# Minibinder design review: a Eubacteriales HTH LytTR-type domain-containing protein

Target sequence: MIRYIALCGRDRQENSELLHSLAPLNKRVGLEFVFFDSSRTLLDEYNRGRRFDLILLDVGEDGSGLSAAIQLHRLHPAMSLILLASSEQWAIPGYRTRACGYLVRPFSGVALQEEVWLALTHCETPDFYYSFSSEEGTVQIKHSEIYYFESDVRRITLVGESASYQFSGQISQIAQQMEPFGFARTHKSYVVNLLHVENLFRDVLTLANGCQIPCSRMHHQEVARRIRDRQPSSELWAPPRC

Starting binder: MTPEEVLEEFFILNIKRQKKNGTSKDDAEEQLRQNMKHIPEDYEENEMFKKIKKVLEEEYKDR

Predicted complex (target, then binder):
């Protein structure tokens, strides 16, 4: 799948250096760049309905890029944004733009790759929430924070990174709902987030938190296929925890 | 690889992906032209552009 990145900055030498630094990532995923000399032309495209998977936006010495970031956020609240700045002075105001990252020059190619990877995976992944009703009211949890769902009759246990939750539900409906988001039914009683799978050995999945989840014979071939087909990234490119 | 060779590879990979994903030849050419305007002139724009354009012609040749 091609990811569209808007780069809003006037420095052509820096543009070349950014592309050069992202070349290793472009080999793994398709990165199509659209360049803008000014935030005004970028906003004009947004007002015409154009959208991007990620925006790299130069803040400028006077912080004028922050105003543009706020306007872009109004037009596209789920926007992924990385601010490029010459100093830390805009870091606290930049946080208020909902930016996924903030890079101070000079930054390394590795730092850029990591921030771009986080923004392309984190903002896409964290923008999706699973919602359920519990005894404490309606709860929303990011898909990336979910390890797995387990059913016991009509009761579902959601095991997350920070907490576990219980609610009434059907594991088959959860499987169907979550399958497009990188979850798989591994057993009649389990739906697992494949993002967190470290190993499938025989009939057992081992997750990043050390949990061991059964993978039934009926599901084994499809689960194994989906694990092989996910991006074979090195440990260097693993997304950080939220 | 030189910085220029890295950029050539970057654009060539993207052309191949565009072709595979059904992007028209005209749209691929226009995107390439727009991108070249935003990188330094001190690259051999004519030479790099010529090499990339040749690959674009080959990828879009009917087989």
């Amino acid at each position: 799948m091609i990811r569209y990145i808007a780069l809003c900055g006037r420095d052509r030498q820096e543009n070349s250096e950014l592309l050069h630094s992202l070349a290793p990532l472009n080999k793994r995923v398709g990165l199509e760049f659209v360049f803008f000399d000014s935030s005004r032309t970028l906003l004009d495209e947004y007002n015409r309905g154009r959208r991007f998977d990620l925006i790299l936006l130069d803040v400028g010495e006077d912080g004028s890029g922050l105003s543009a970031a706020i306007q872009l956020h109004r037009l596209h609240p789920a926007m992924s944004l990385i601010l490029l700045a010459s100093s830390e002075q805009w870091a606290i105001p930049g946080y208020r733009t909902r930016a996924c990252g903030y890079l101070v020059r000079p930054f390394s190619g590795v730092a850029l790759q990591e921030e771009v990877w986080l923004a392309l995976t984190h903002c896409e992944t964290p923008d999706f929430y699973y919602s359920f009703s519990s005894e404490e009211g309606t709860v929303q949890i990011k898909h990336s924070e979910i390890y797995y769902f387990e059913s016991d009759v009509r009761r579902i246990t959601l095991v997350g990174e920070s907490a576990s939750y219980q609610f009434s539900g059907q594991i088959s409906q959860i499987a169907q709902q979550m399958e497009p988001f990188g979850f798989a039914r591994t057993h009649k009683s389990y739906v697992v987030n494949l993002l967190h799978v470290e190993n499938l050995f025989r009939d057992v999945l081992t997750l990043a938190n050390g949990c061991q989840i059964p993978c039934s014979r009926m599901h084994h071939q499809e689960v194994a296929r989906r694990i092989r087909d996910r991006q074979p990234s090195s440990e260097l490119w693993a997304p950080p925890r939220c | 690889m030189t910085p220029e060779e890295v950029l050539e590879e970057f654009f060539i990979l993207n052309i191949k992906r565009q072709k595979k994903n059904g992007t028209s030849k005209d749209d691929a050419e226009e995107q390439l032209r727009q991108n070249m305007k935003h990188i330094p002139e001190d690259y051999e724009e004519n030479e790099m552009f010529k090499k990339i354009k040749k690959v674009l012609e080959e990828e879009y040749k009917d087989r």

All structures and effects on binding described here are computed, and none has been tested experimentally.

## 1. P3K, N21E, Q31R

In the binder's first helix, P3 grazes target H20 and N21 grazes target I2. In its second, Q31 hydrogen-bonds to the target's F33 backbone. Against the starting binder, predicted binding is stronger, and this variant becomes the working design.

K3 forms a salt bridge with target E17 and rests against H20, E21 contacts I2, and R31 only brushes Y4 and E32. The new charge pair plausibly helps, though no change is tested alone.

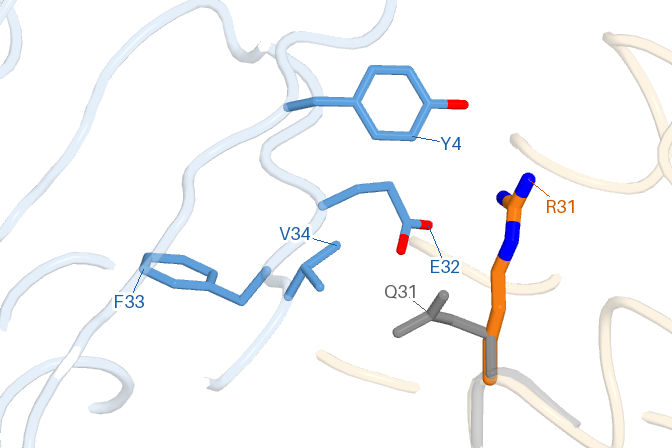
Q31R near target Y4, E32, F33 and V34, with the old side chain gray, the new one orange and target residues blue. Here and below, any dashes link polar atoms that lie close in one sampled model; the description keeps to bonds found in a majority of the models.

## 2. F10W, F11L, K37Y

Binder F10 sits among target L19, A23, N26 and F33, while F11 touches L19. The backbone of binder K37 hydrogen-bonds to target R12. The variant is predicted to lower affinity sharply and is dropped.

The model cannot place it reliably. Tryptophan may be too bulky for this largely hydrophobic site.

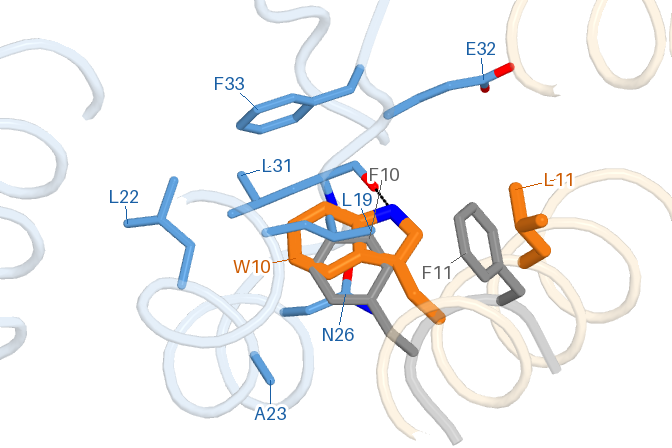
F10W and F11L beside target L19, A23, N26 and F33.

## 3. E9T, F10Y, F11A

Binder E9 pairs with target K27, while F10 and F11 both cover target L19. Modeled recognition of the target is far poorer, so the working design stands.

No dependable pose emerges. Losing a salt bridge, burying a hydroxyl and shrinking a hydrophobic side chain could each contribute.

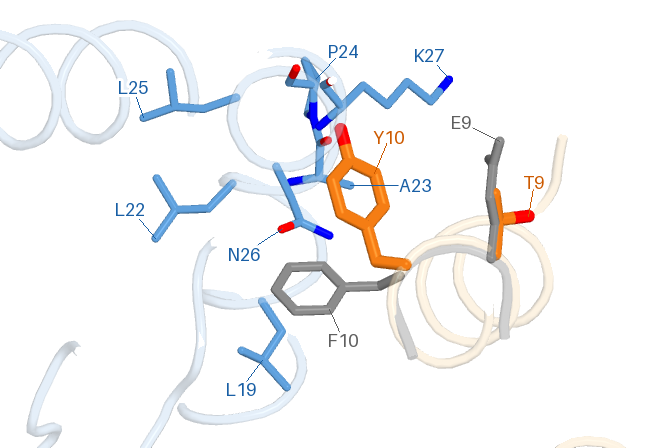
F10Y and E9T near target L19, A23, N26 and K27, with the variant overlaid on the earlier pose.

## 4. L7S, Q18N

Binder L7 lies against target L19 and H20, and binder Q18 hydrogen-bonds to target E32. In the working design, these changes seem highly unfavorable to predicted binding and are discarded.

The binding geometry is uncertain. Serine probably leaves L19 less covered, and asparagine may fall short of E32.

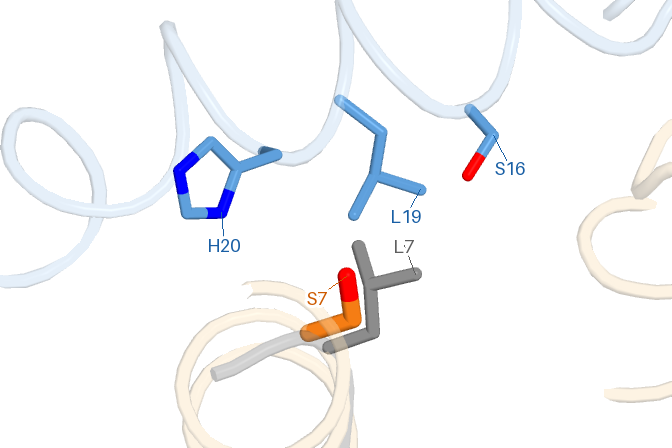
L7S beside target S16, L19 and H20.

## 5. F10L, Q18E, I39L

Binder F10 fills the site by target L19 and A23, Q18 bonds to target E32, and I39 touches target S16. The predicted interface is much worse than the working design's, and the variant is set aside.

L10 keeps L19, N26 and F33 but loses A23, while E18 brings negative charge close to E32. L39 adds contact with N15 and L19, but binder H38 loses its bond to target D37. Charge repulsion and a less complete fit at position 10 are plausible causes.

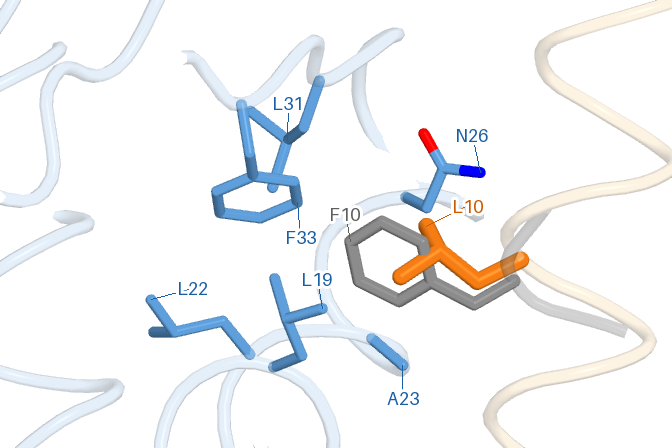
F10L among target L19, A23, N26 and F33.

## 6. V6I, F10Q, R17L

Binder V6 touches target H20, and F10 occupies the hydrophobic site. Binder R17 contacts target I2 and G30 and hydrogen-bonds to N26's side chain and backbone. Predicted binding is far weaker than the working design's, and nothing is kept.

The variant has no trustworthy placement. Glutamine likely suits the nonpolar site poorly, and leucine cannot replace arginine's hydrogen bonds.

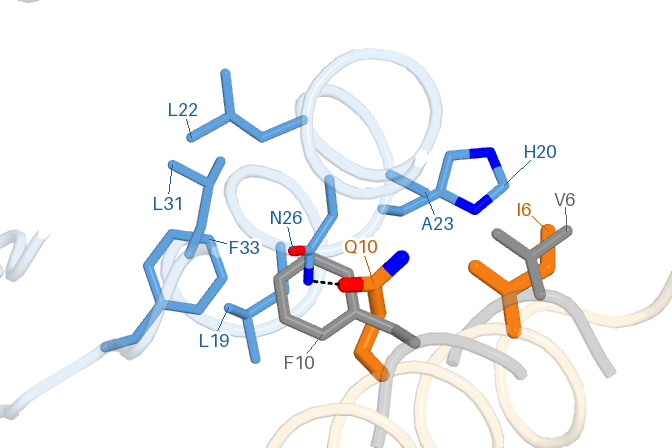
F10Q and V6I near target L19, H20, A23 and F33.

## 7. K3L, V6H

Binder K3 pairs with target E17, and both K3 and V6 lean on target H20. This variant is expected to lower affinity greatly and is dropped.

Both new residues still touch H20, but the salt bridge disappears and binder L7 loses H20. This suggests that lysine's charge matters, although histidine may also disturb the local fit.

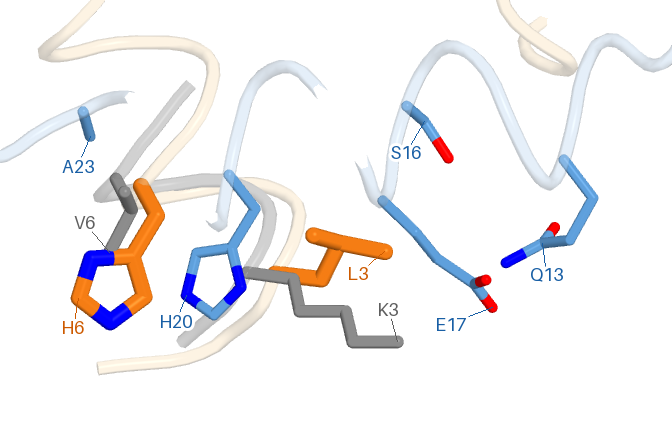
K3L and V6H beside target S16, E17 and H20.

## 8. E21N, R31L, N35R

Binder E21 contacts target I2, R31 skims target Y4 and E32, and N35 rests on target F35. Predicted recognition is much poorer, leaving the working design unchanged.

Its pose is unresolved. Arginine may crowd F35, and leucine removes a positive charge near E32.

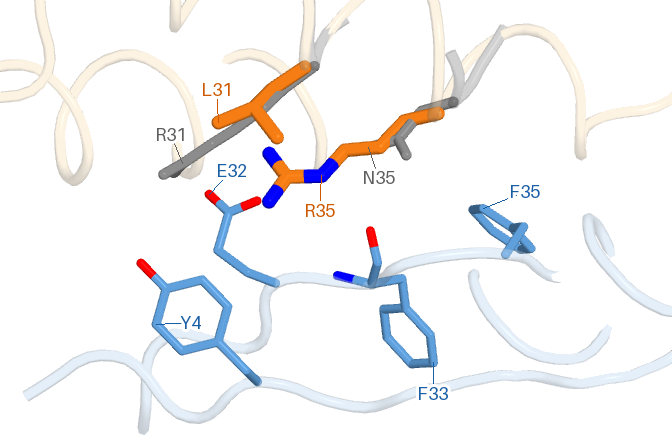
N35R and R31L near target Y4, E32, F33 and F35, with the variant overlaid on the earlier pose.

## 9. N35T, P40M

Binder N35 meets target F35, and P40, in the loop after the second helix, lies against target R12, Q13 and S16. The pair seems favorable to predicted binding and joins the working design.

T35 retains F35, while M40 only grazes R12. Binder K3 gains a hydrogen bond to target S16, I39 gains target N15, and N14 loses target E32. Threonine's methyl may suit the aromatic ring, or removing proline may let the binder settle differently.

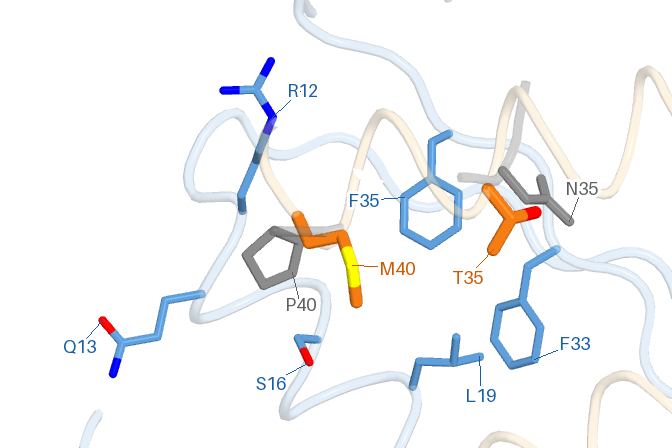
N35T and P40M near target R12, Q13, S16 and F35.

## 10. K3T, R31N, H38I

Binder K3 engages target S16, E17 and H20, and R31 now forms a salt bridge with target E32. Binder H38 touches target F35, bonds to D37 and, through its backbone, bonds to N15. The modeled interface is much worse, so these changes are discarded.

No reliable complex is predicted. The likely cost is the loss of charge pairing and side-chain hydrogen bonding across both helices.

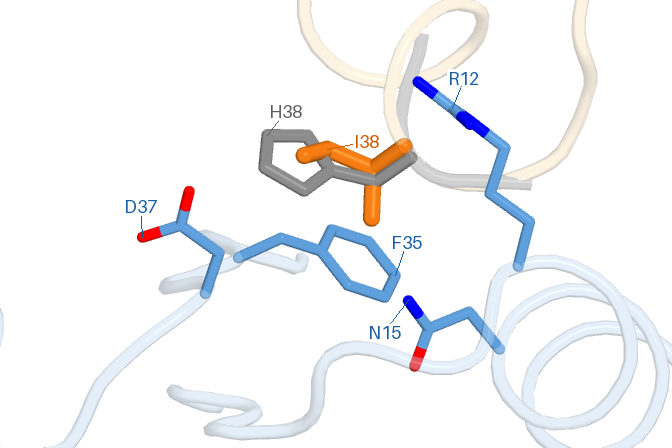
H38I beside target R12, N15, F35 and D37.

## 11. F10M, Y43W, E59I

Binder F10 contacts target L19, A23, N26 and F33. Binder Y43, in a loop, and E59, in the third helix, make no consistent target contact. Predicted binding is stronger than the working design's, and all three changes carry forward.

M10 keeps the same partners, while W43 and I59 remain unengaged. Binder L13 gains contact with target K27 and R17 bonds to its backbone, though R17 loses target I2 and I39 loses target L19. Flexible, nonpolar methionine may fit where the other replacements do not, but indirect effects from W43 or I59 remain possible.

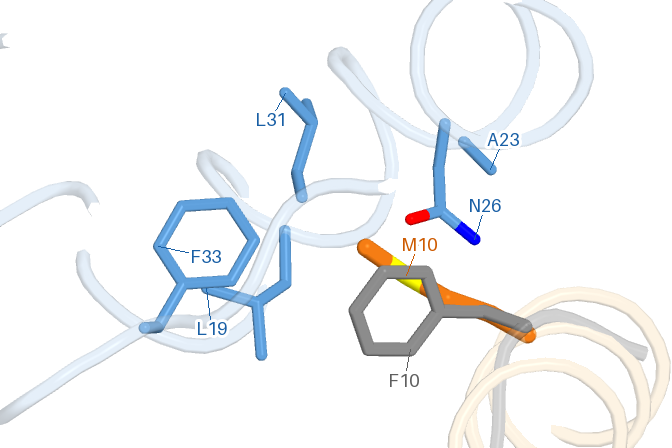
F10M among target L19, A23, N26 and F33.

## 12. E9W, Q18R, R31V

Binder E9 pairs with target K27, while Q18 and R31 both engage target E32. The variant is predicted to reduce affinity substantially and is not kept.

R18 gains a salt bridge to E32, but V31 hardly reaches it and W9 has no lasting contact. Binder M10 loses target F33, and L13 and R17 lose K27. The new charge pair apparently cannot offset these losses.

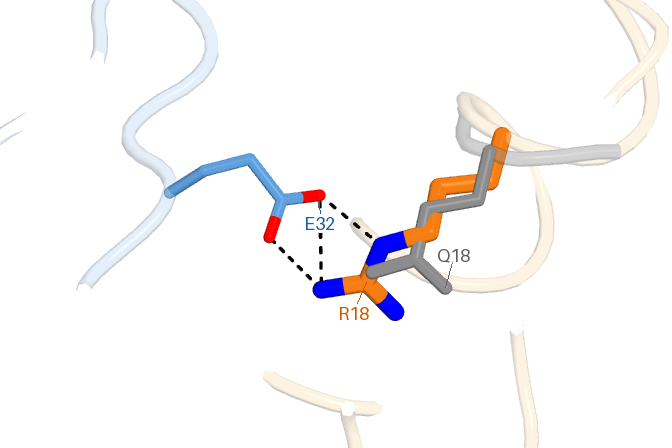
Q18R beside target E32.

## 13. K3R, Q34V, I39H

Binder K3 engages target S16, E17 and H20. Binder Q34 grazes target F35, and I39 contacts target N15, S16 and F35. Modeled recognition is far poorer, and the working design stays.

The variant cannot be positioned with confidence. Arginine preserves the charge, so its shape or the accompanying changes, particularly polar histidine at 39, may be responsible.

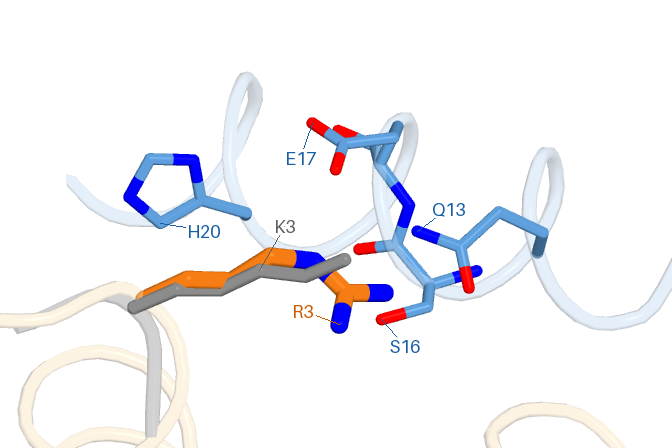
K3R near target Q13, S16, E17 and H20, with the variant overlaid on the earlier pose.

## 14. N14F, R17N, K37D

Binder N14 hydrogen-bonds to target N26 and the L31 backbone. R17 bonds to target N26 and the backbones of N26 and K27, while K37's backbone bonds to target R12. These changes seem very unfavorable to predicted binding and are dropped.

F14 touches N26, L31 and F33 without hydrogen bonding, and N17 reaches only I2. D37 keeps the backbone bond and adds a salt bridge to R12. Binder M10 loses target N26 and F33, and L13 loses K27. Dismantling the polar network around N26 probably outweighs the gains.

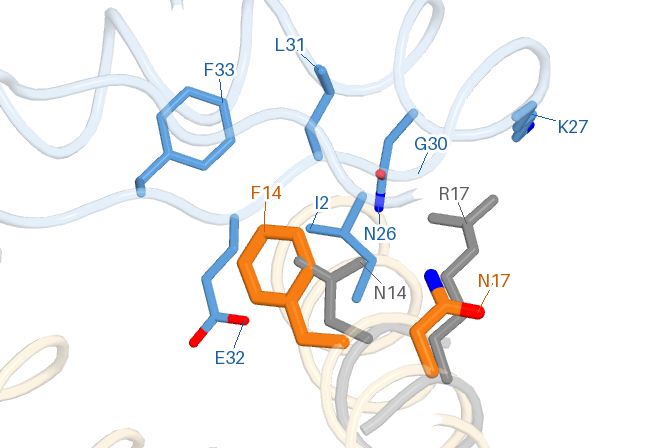
R17N and N14F near target I2, N26, K27, L31 and F33.

## 15. R17E, E41L

Binder R17 bonds to target N26 and K27 and touches G30, while loop residue E41 rests against target R12. The predicted interface is far worse than the working design's, and neither change is retained.

No clear pose results. Glutamate cannot donate hydrogen bonds to backbone carbonyls, which may explain the loss, and leucine removes a negative charge near R12.

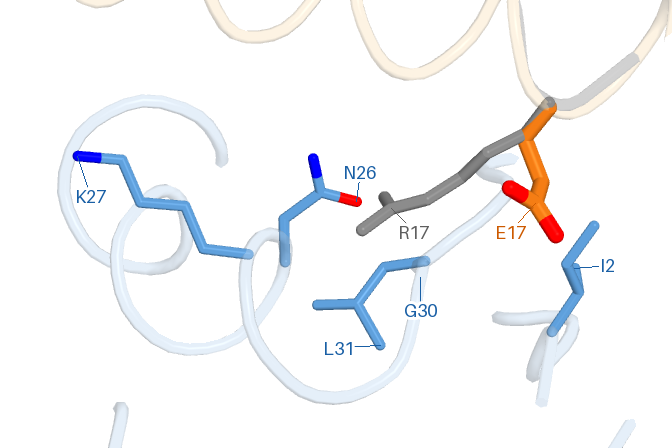
R17E near target N26, K27 and G30, with the variant overlaid on the earlier pose.

## The final design

Variant 11 is the best overall, with a confidently modeled interface and far better predicted binding than the starting binder. It carries P3K, F10M, N21E, Q31R, N35T, P40M, Y43W and E59I.

Final sequence: MTKEEVLEEMFILNIKRQKKEGTSKDDAEERLRQTMKHIMEDWEENEMFKKIKKVLEEIYKDR

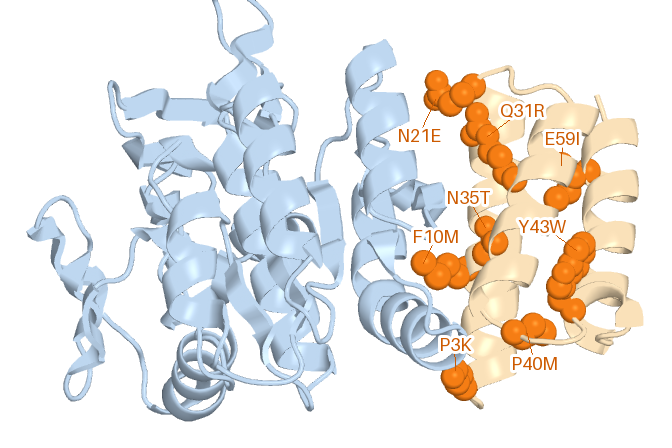
The final complex, with the target pale blue, the binder pale orange and side chains that differ from the start as orange spheres.

## What this target wants

The predictions favor nonpolar coverage of target L19, H20, A23 and F33 by binder V6, L7, M10 and F11. At position 10, methionine and phenylalanine appear in the better designs, while tryptophan, tyrosine, leucine and glutamine appear only in much poorer ones.

Around that patch, they favor hydrogen-bond donors at binder N14 and R17 for target N26 and the nearby backbone. They also favor complementary charges: binder K3 with target E17, E9 with K27, and R31 with E32, supported by neutral Q18. Against target F35, binder T35, H38 and I39 form the preferred set, with H38 also bonding to target D37.

The models argue against shrinking the hydrophobic contacts, placing an acid beside target E32, or giving up established polar contacts for a new salt bridge. Every variant combines changes, so these preferences for individual positions remain inferences.